# Reading a Helical Binder Against a Globin Domain, One Substitution at a Time

The target is a globin domain-containing protein from Cytophagales.

Target sequence: MTERQILLVKNSWSYVVINSQEAGELFYNRLFEVAPAVRSMFKHDQKEQARKLMNMVTLIVTKLQKLDDIMNEIKQLAQRHGKYGAQPQHYKVVGECLLWTLEQGLGDKWNDELQEAWTTVYITLSAAMIKGQLAAA

Starting binder, the first reference: PEPLSPEEMQEEFDKAEDMMDAFEEKYGFGFEDFGEDDGEDELEAQAEYIKAFLKKSALVNMAIQ

Predicted starting complex, target first:
Amino acid sequence: MTERQILLVKNSWSYVVINSQEAGELFYNRLFEVAPAVRSMFKHDQKEQARKLMNMVTLIVTKLQKLDDIMNEIKQLAQRHGKYGAQPQHYKVVGECLLWTLEQGLGDKWNDELQEAWTTVYITLSAAMIKGQLAAA
Amino acid sequence: PEPLSPEEMQEEFDKAEDMMDAFEEKYGFGFEDFGEDDGEDELEAQAEYIKAFLKKSALVNMAIQ
């Protein structure tokens, strides 16, 4: 990620986090709208799931300057835990729901440059998961 | 590479959720870690939390397929 992309992500997230519980619930509403059958997989209520999402994204945003370090740890952890068959297409739905949620929360502030920056974050993290599992072979 | 059964997918999903719960119990809610408490132990634990979420995400997509 470029320094500009890091600043764009941090700045946009600072705006979204003002209403973090609502943003997290928008994500899960969207997820369950596009994939109703997966609702039963989640044992925690939606308020708790929203909080976990917001904590996870905030953690990523806080550590963007160390994204390479986090990515390397994720690869090693995925390598140790064995394969469950994750492939790039298996991150598509959640990634699209996340970007959609950011677009709703940012409104007129959302643009192609922000979309590219947030997509880069998500792809970098999901690629670490996939590469870690491939290395376990 | 064997595809997971629906039951196996649910088991792996629950394990990832339990990991996130354990992290939150140990470190609390809210990652207001702008103060750069950058011990290697915290970095690894933070990566574990992110990994657990990403595992749940992949399992959700697999269940749709």

Nothing here has been tested at the bench: the structures and the effects on binding are all a model's predictions.

## Met19→Lys and Ser57→Ala

Take two binder positions. Met19, in the first helix, has no steady contact with the target. Ser57, in the second helix, packs against the target's Val94. Would the variant carrying both substitutions bind better or worse than the reference?

Prediction: neither; about the same.

Lys19 still touches nothing steadily, while Ala57 keeps Val94 and adds the target's Tyr91. A small nonpolar side chain probably fits there as well as serine does. The reference stays as it is.

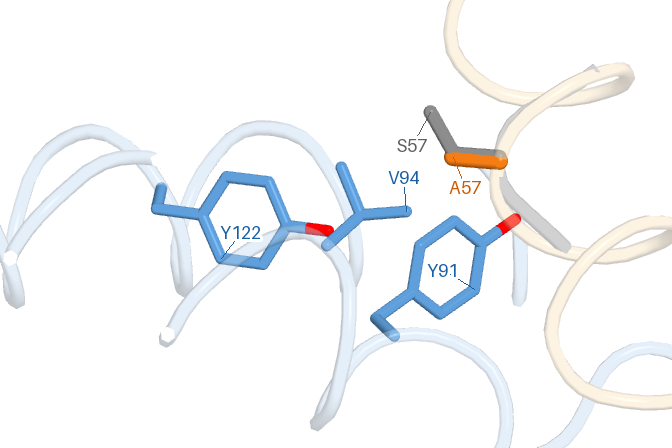
Ser57→Ala, with the old side chain in gray, the new one in orange and target residues Tyr91, Val94 and Tyr122 in blue. These views use one predicted model apiece and draw its polar contacts as dashes; the text goes by what most predictions agree on, which may be fewer bonds.

## Gln10→Asp and Asp18→Gln

Both positions lie in the binder's first helix. Gln10 hydrogen-bonds to the backbone of the target's Met41 and packs on that residue; Asp18 forms a salt bridge with the target's Lys43. With both substituted, does the binder become less sticky toward the target?

Prediction: yes, far less sticky.

The model finds no placement it trusts, so there are no new contacts to read. One likely factor is that Gln18 has no charge to offer Lys43, but the pair is not separated. The reference is unchanged.

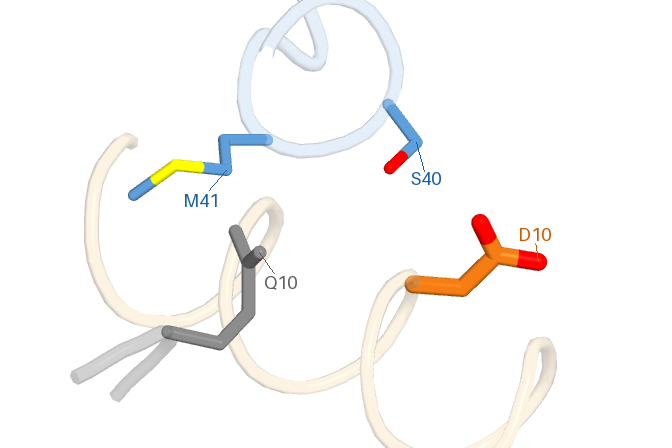
Gln10→Asp, laid onto the earlier design's pose, with target residues Ser40 and Met41.

## Glu2→Pro, Asp38→Leu and Lys55→Met

Glu2, in the binder's opening loop, has no steady contact. Asp38, in the loop between the helices, forms a salt bridge with the target's Lys63. Lys55, in the second helix, packs on the target's Tyr84. Is this triple substitution an upgrade?

Prediction: yes, an upgrade.

Pro2 and Leu38 make no steady contact, so the salt bridge is gone. Met55, however, packs on His81, Tyr84 and Met129 of the target. An uncharged, nonpolar side chain plausibly suits that patch better than lysine, though the trial cannot assign the credit. This candidate becomes the new reference.

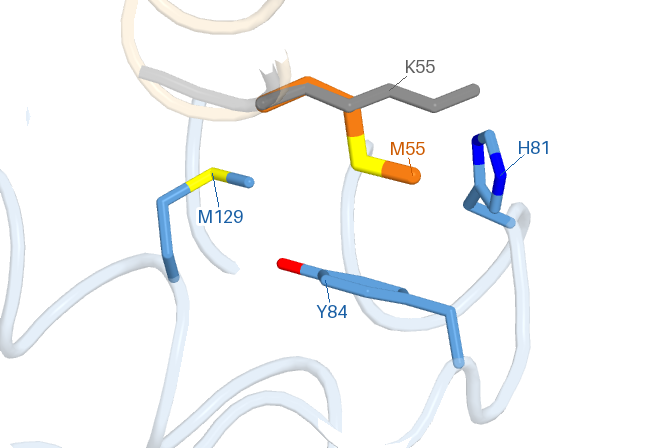
Lys55→Met, with target residues His81, Tyr84 and Met129.

## Glu24→Thr and Gln46→Lys

In the current reference, Glu24 of the first helix has a salt bridge with the target's Lys52, and Gln46 of the second helix packs on the target's Leu59. Does this candidate bind better or worse than the reference?

Prediction: neither; the two come out about level.

Thr24 loses the salt bridge. Lys46 still packs on Leu59 and now also on Lys63, a neighbor of like charge. Elsewhere, the binder's Glu17 picks up a salt bridge with Lys52, which may offset the loss. The reference is kept.

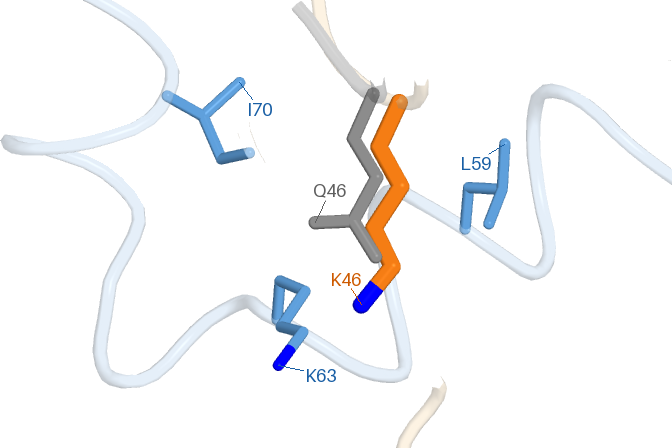
Gln46→Lys, with target residues Leu59, Lys63 and Ile70.

## Lys51→Pro and Ala58→Arg

Both residues sit in the binder's second helix. Lys51 packs on the target's Leu77, Ala78, His81 and Met129 and hydrogen-bonds to His81. Ala58 packs on the target's Tyr91. Can you say whether this variant is less sticky than the reference?

Prediction: yes, much less sticky.

Again there is no trustworthy placement to examine. Proline tends to break a helix, which is a likely problem in the middle of this one, though Arg58 may contribute too. The reference stands.

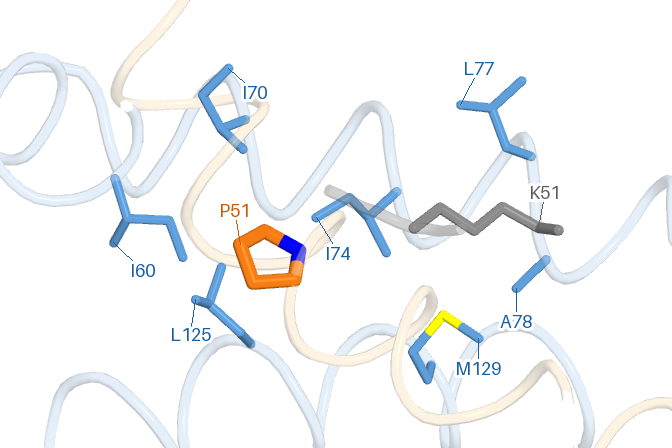
Lys51→Pro, laid onto the earlier design's pose, with target residues Ile60, Ile70, Ile74, Leu77, Ala78, Leu125 and Met129.

## Glu17→Arg, Leu43→Ala and Leu59→Ile

Glu17, in the first helix, packs on the target's Lys43 and hydrogen-bonds to that residue's backbone and to Gln49. In the second helix, Leu43 packs on the target's Asp69 and Ile70, while Leu59 only grazes Met41. Is the triple change an upgrade?

Prediction: no, a downgrade.

Arg17 packs on Lys43 and His44 without the old hydrogen bonds, Ala43 has no steady contact, and Ile59 grazes Met41 as before. A positive side chain beside Lys43 is probably unwelcome, but the shortened residue 43 could matter as well. The reference does not move.

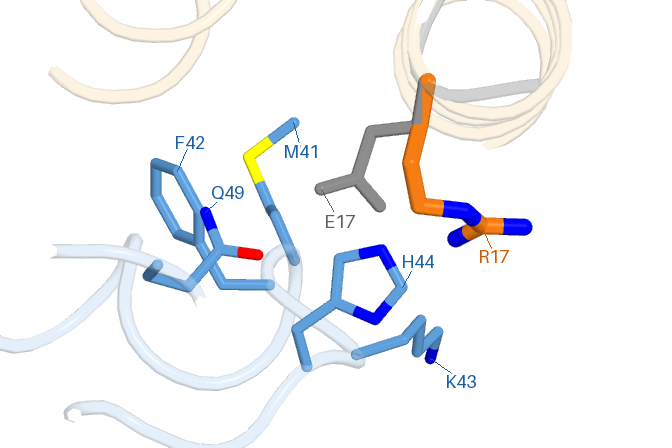
Glu17→Arg, with target residues Met41, Phe42, Lys43, His44 and Gln49.

## Leu4→Met, Glu17→Lys and Glu48→Asp

Here is Glu17 again, with the same contacts to Lys43 and Gln49. Leu4, in the opening loop, packs on the target's Tyr84, and Glu48, in the second helix, packs on the target's Leu77. Would this variant bind better or worse than the reference?

Prediction: far worse than the reference.

No confident arrangement emerges, so the new contacts are unknown. Lys17 again puts positive charge where the target is already positive, which is a plausible part of the trouble. The other two substitutions remain untested alone, and the reference holds.

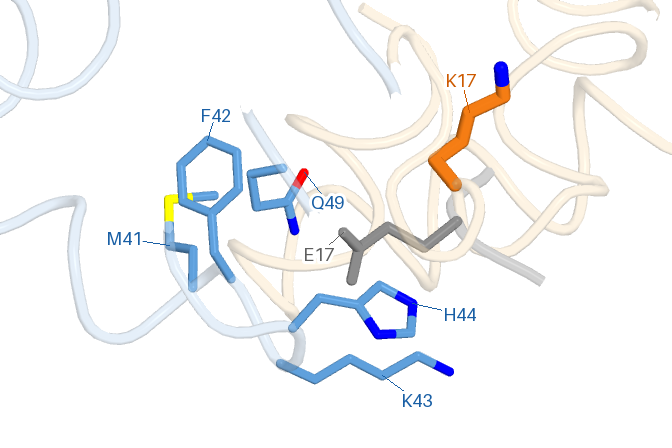
Glu17→Lys, laid onto the earlier design's pose, with target residues Met41, Phe42, Lys43, His44 and Gln49.

## Glu17→Ile and Leu59→Ile

Now give position 17 no charge at all. Glu17 still starts with its packing on the target's Lys43 and its hydrogen bonds to that backbone and to Gln49; Leu59 still barely meets Met41. Does the binder become less sticky?

Prediction: yes, less sticky.

Ile17 packs on His44 only, and Ile59 is as marginal as Leu59. With arginine, lysine and isoleucine all tried at 17, a common thread is the loss of glutamate's negative charge near Lys43, though each came with company. The reference remains.

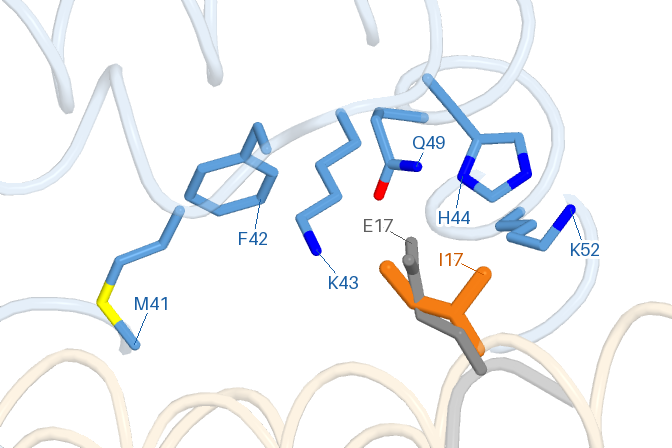
Glu17→Ile, with target residues Met41, Phe42, Lys43, His44, Gln49 and Lys52.

## Phe13→Tyr and Lys51→Gln

Phe13, in the first helix, packs on the target's Met41 and Phe42. Lys51, in the second, packs on Leu77, Ala78, His81 and Met129 and hydrogen-bonds to His81. Is this pair an upgrade?

Prediction: no, a downgrade.

Tyr13 keeps both contacts. Gln51 packs on Ile74, Leu77 and Met129 but loses Ala78 and His81. It is still polar in a largely nonpolar patch, a possible weakness, although Tyr13 is not ruled out. The reference carries on unchanged.

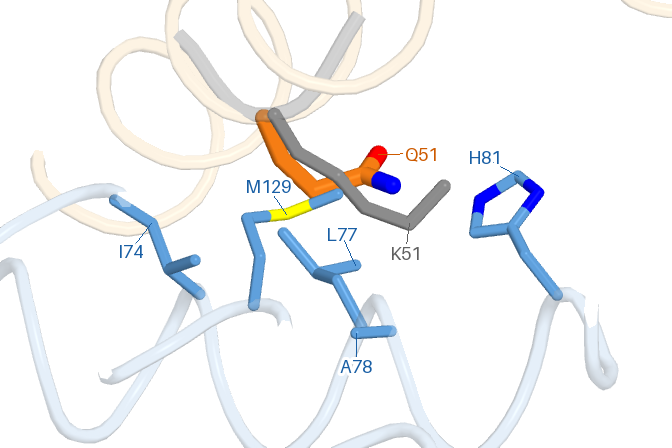
Lys51→Gln, with target residues Ile74, Leu77, Ala78, His81 and Met129.

## Gln46→Phe and Ser57→Ala

Both positions are in the second helix, and both have appeared before. Gln46 packs on the target's Leu59, and Ser57 on Val94. Would the variant with Phe46 and Ala57 bind better or worse than the reference?

Prediction: better than the reference.

Phe46 packs on Leu59, Ile60, Lys63 and Ile70, and Ala57 touches Tyr91 as well as Val94. The large nonpolar ring probably matters most, since Ala57 came out level in its earlier pairing, but that is not proof. This candidate becomes the reference.

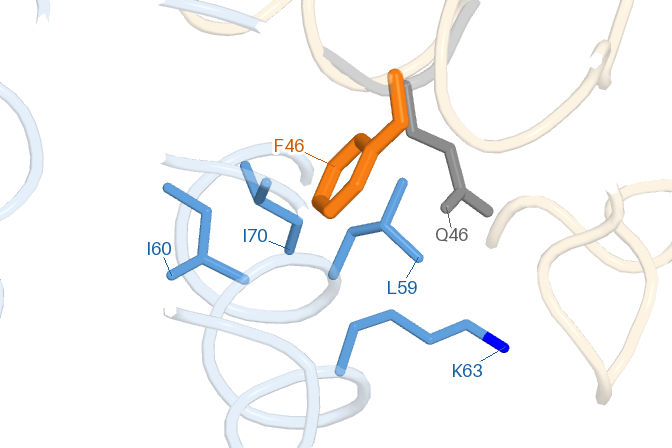
Gln46→Phe, with target residues Leu59, Ile60, Lys63 and Ile70.

## Phe53→Tyr and Leu54→Val

These neighbors sit in the second helix. Phe53 packs on the target's Leu53, Met56 and Val94; Leu54 packs on Ile74, Tyr91, Leu125, Ser126 and Met129. With both substituted, is the binder less sticky toward the target?

Prediction: yes, by a wide margin.

Tyr53 loses Val94, and Val54 retains only Tyr91 and Met129. Valine is smaller than leucine and probably fills the site less well, but the tyrosine may share the blame. The reference stays put.

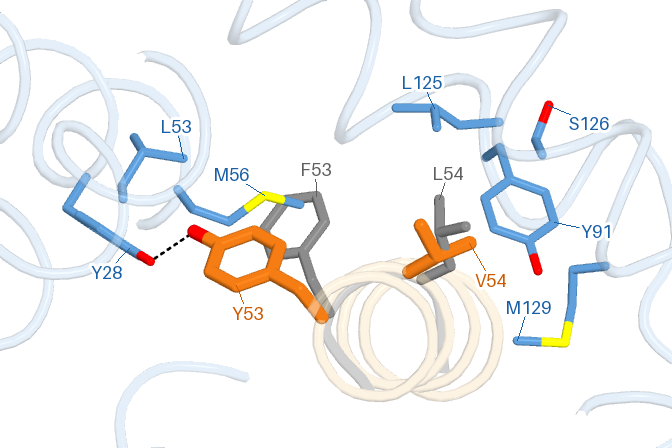
Phe53→Tyr and Leu54→Val, with target residues Tyr28, Leu53, Met56, Tyr91, Leu125, Ser126 and Met129.

## Gln10→Tyr, Leu38→Ser and Ala47→Met

Gln10, in the first helix, bonds to Met41's backbone and packs on Met41. Leu38, in the connecting loop, now packs on the target's Lys63 and Lys66. Ala47, in the second helix, packs on the target's Glu73. Is this an upgrade?

Prediction: no, a severe downgrade.

Tyr10 hydrogen-bonds to Ser40 and still packs on Met41. Ser38 barely reaches Lys63, while Met47 packs on both Ile70 and Glu73. Several contacts survive or grow, so they do not explain so large a drop. The reference is retained.

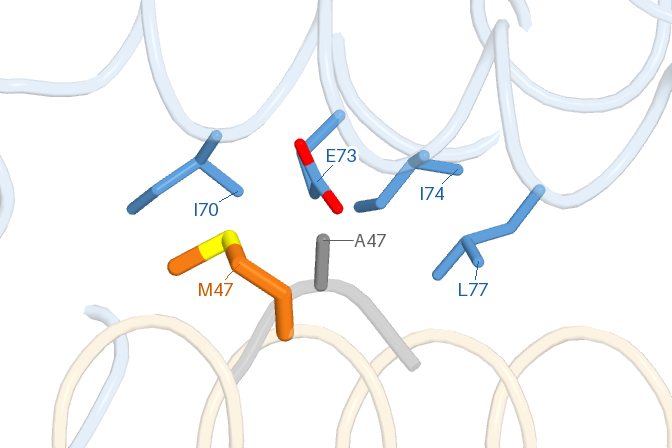
Ala47→Met, with target residues Ile70, Glu73, Ile74 and Leu77.

## Glu12→Ala and Glu24→Thr

Both glutamates are in the first helix. Glu12 packs on the target's Tyr84; Glu24 packs on Lys52 and forms a salt bridge with it. Does this candidate bind better or worse than the reference?

Prediction: worse than the reference.

Ala12 still packs on Tyr84, but Thr24 has no steady contact. Losing the charge pairing with Lys52 is a reasonable suspect, yet Thr24 came out level in its earlier pairing, so the doubt stays. The reference is not replaced.

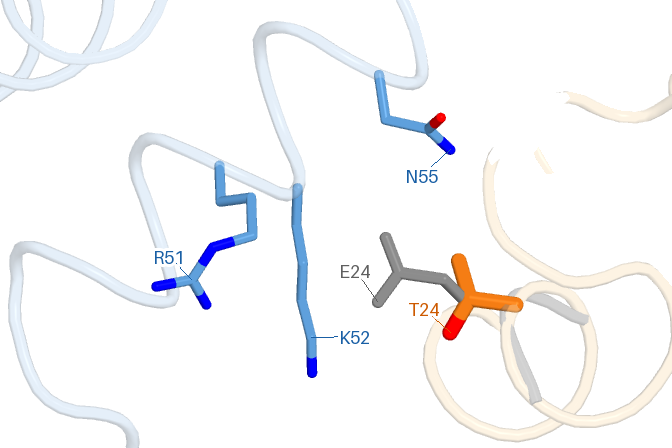
Glu24→Thr, with target residues Arg51, Lys52 and Asn55.

## Phe29→Trp and Leu43→Arg

Phe29, in the connecting loop, only brushes the target's Arg51 and Asn55. Leu43, at the start of the second helix, packs on Asp69, Ile70 and Glu73. Does the double substitution make the binder less sticky?

Prediction: no, it is about equally sticky.

Trp29 packs on Lys52 and Asn55. Arg43 packs on Ile70 and Glu73 and gains a salt bridge with Glu73. Arginine's charge suits that glutamate, perhaps making up for the lost leucine. With no clear gain, the reference remains.

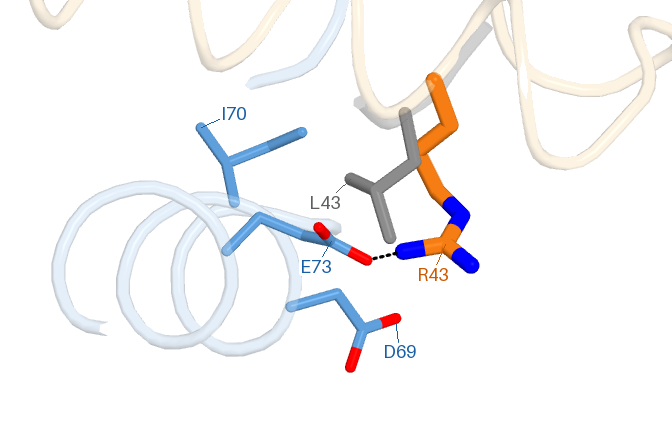
Leu43→Arg, with target residues Asp69, Ile70 and Glu73.

## Leu54→Asn and Gln65→Asn

Leu54, in the second helix, packs on the target's Ile74, Tyr91, Leu125, Ser126 and Met129. Gln65, at the binder's tail, barely meets Gln89 and His90. Is this pair an upgrade?

Prediction: no, a downgrade.

Asn54 packs on Tyr91 alone and hydrogen-bonds to Leu125's backbone; Asn65 has no steady contact. A polar side chain is probably a poor replacement for leucine in this mostly nonpolar pocket. The reference is kept.

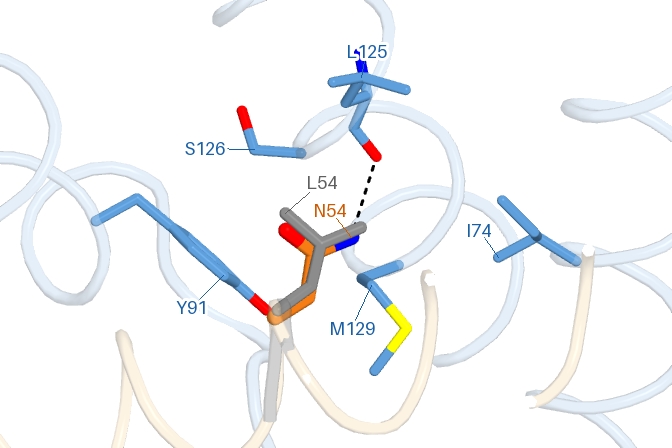
Leu54→Asn, with target residues Ile74, Tyr91, Leu125, Ser126 and Met129.

## Lys51→Met and Val60→Ile

Position 51 returns, with Lys51 packed on Leu77, Ala78, His81 and Met129 and hydrogen-bonded to His81. Val60, further along the same helix, packs on the target's Val38 and Phe42. Would this variant bind better or worse than the reference?

Prediction: better than the reference.

Met51 gives up the hydrogen bond but keeps all four packing partners. Ile60 keeps Val38 and Phe42 and adds Leu31 and Val94. More nonpolar surface probably helps here, though the two gains cannot be separated. This candidate is the new reference.

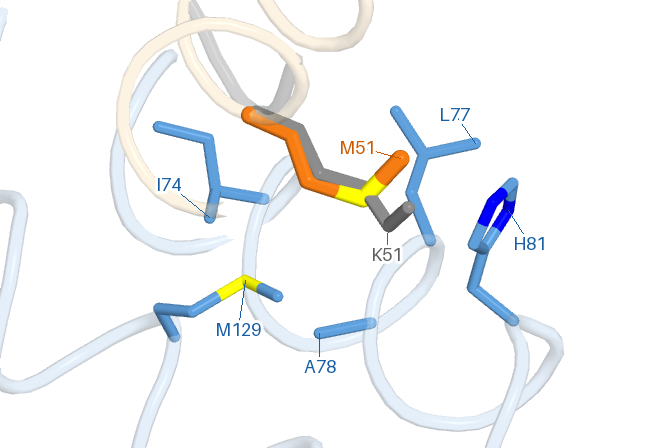
Lys51→Met, with target residues Ile74, Leu77, Ala78, His81 and Met129.

## Phe13→Ile, Ala63→Tyr and Ile64→Leu

Phe13, in the first helix, packs on Met41 and Phe42. Near the end of the second helix, Ala63 packs on Met41, and Ile64 on Ala35 and Val93. Does this triple substitution leave the binder less sticky?

Prediction: yes, far less sticky.

Ile13 loses Phe42, Tyr63 packs on Ala37 and Met41, and Leu64 trades Val93 for Val38. Tyrosine is much bulkier than alanine and may crowd its site, but the contacts alone do not settle the cause. The reference stands.

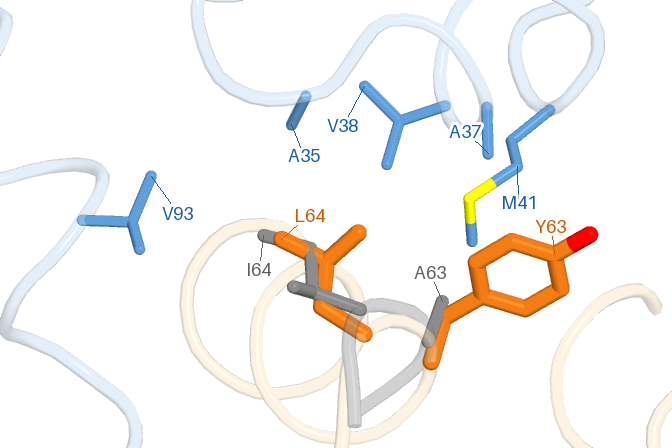
Ala63→Tyr and Ile64→Leu, with target residues Ala35, Ala37, Val38, Met41 and Val93.

## The best design

The best predicted design is the one with Met51 and Ile60 added to Pro2, Leu38, Phe46, Met55 and Ala57. It is predicted to bind far better than the starting binder.

Final binder sequence: PPPLSPEEMQEEFDKAEDMMDAFEEKYGFGFEDFGEDLGEDELEAFAEYIMAFLMKAALINMAIQ

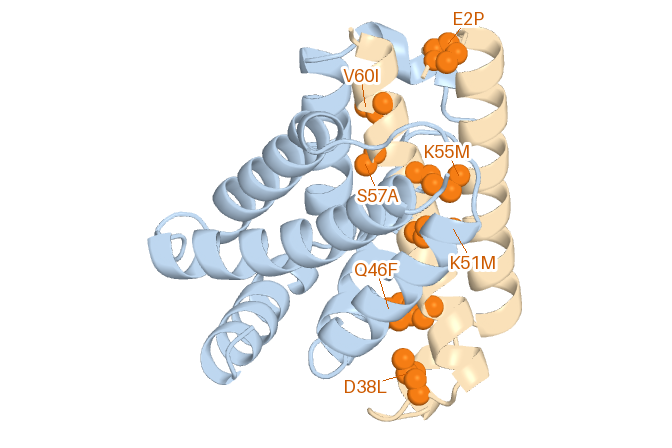
The whole final complex, with the target in pale blue, the binder in pale orange and the side chains that differ from the start as orange spheres.

## What does this target want from a binder?

The predictions favor a second helix with a broad nonpolar face. Leu54 sits among Ile74, Tyr91, Leu125, Ser126 and Met129 of the target, and both valine and asparagine fare worse there, each alongside another change. At 51, methionine appears in a winning pair, while glutamine and proline appear in losing ones. Phe46, Met55 and Ile60 also arrive with gains, again in company. Position 57 accepts a small alanine.

The first helix has a different job. Its acids face a positive stretch of the target: Glu17 and Asp18 near Lys43, Asp21 near Lys43 and Lys52, and Glu24 near Lys52. Keeping glutamate at 17 is the safer choice, since arginine, lysine and isoleucine all appear in weaker predicted candidates. Position 24 is less certain, because threonine is level in one pairing and worse in another. Gln10 and Phe13, which meet Met41, are also best left alone: every candidate that changes either one loses ground.

What should a designer avoid? The predictions advise against positive charge near Lys43, proline within the second helix, and polar or undersized side chains in the pocket around Leu54. They also advise against assuming that more contacts mean a better binder, since Trp29 with Arg43 adds contacts and gains nothing clear. Where substitutions travel together, the lesson belongs to the group until each is tried alone.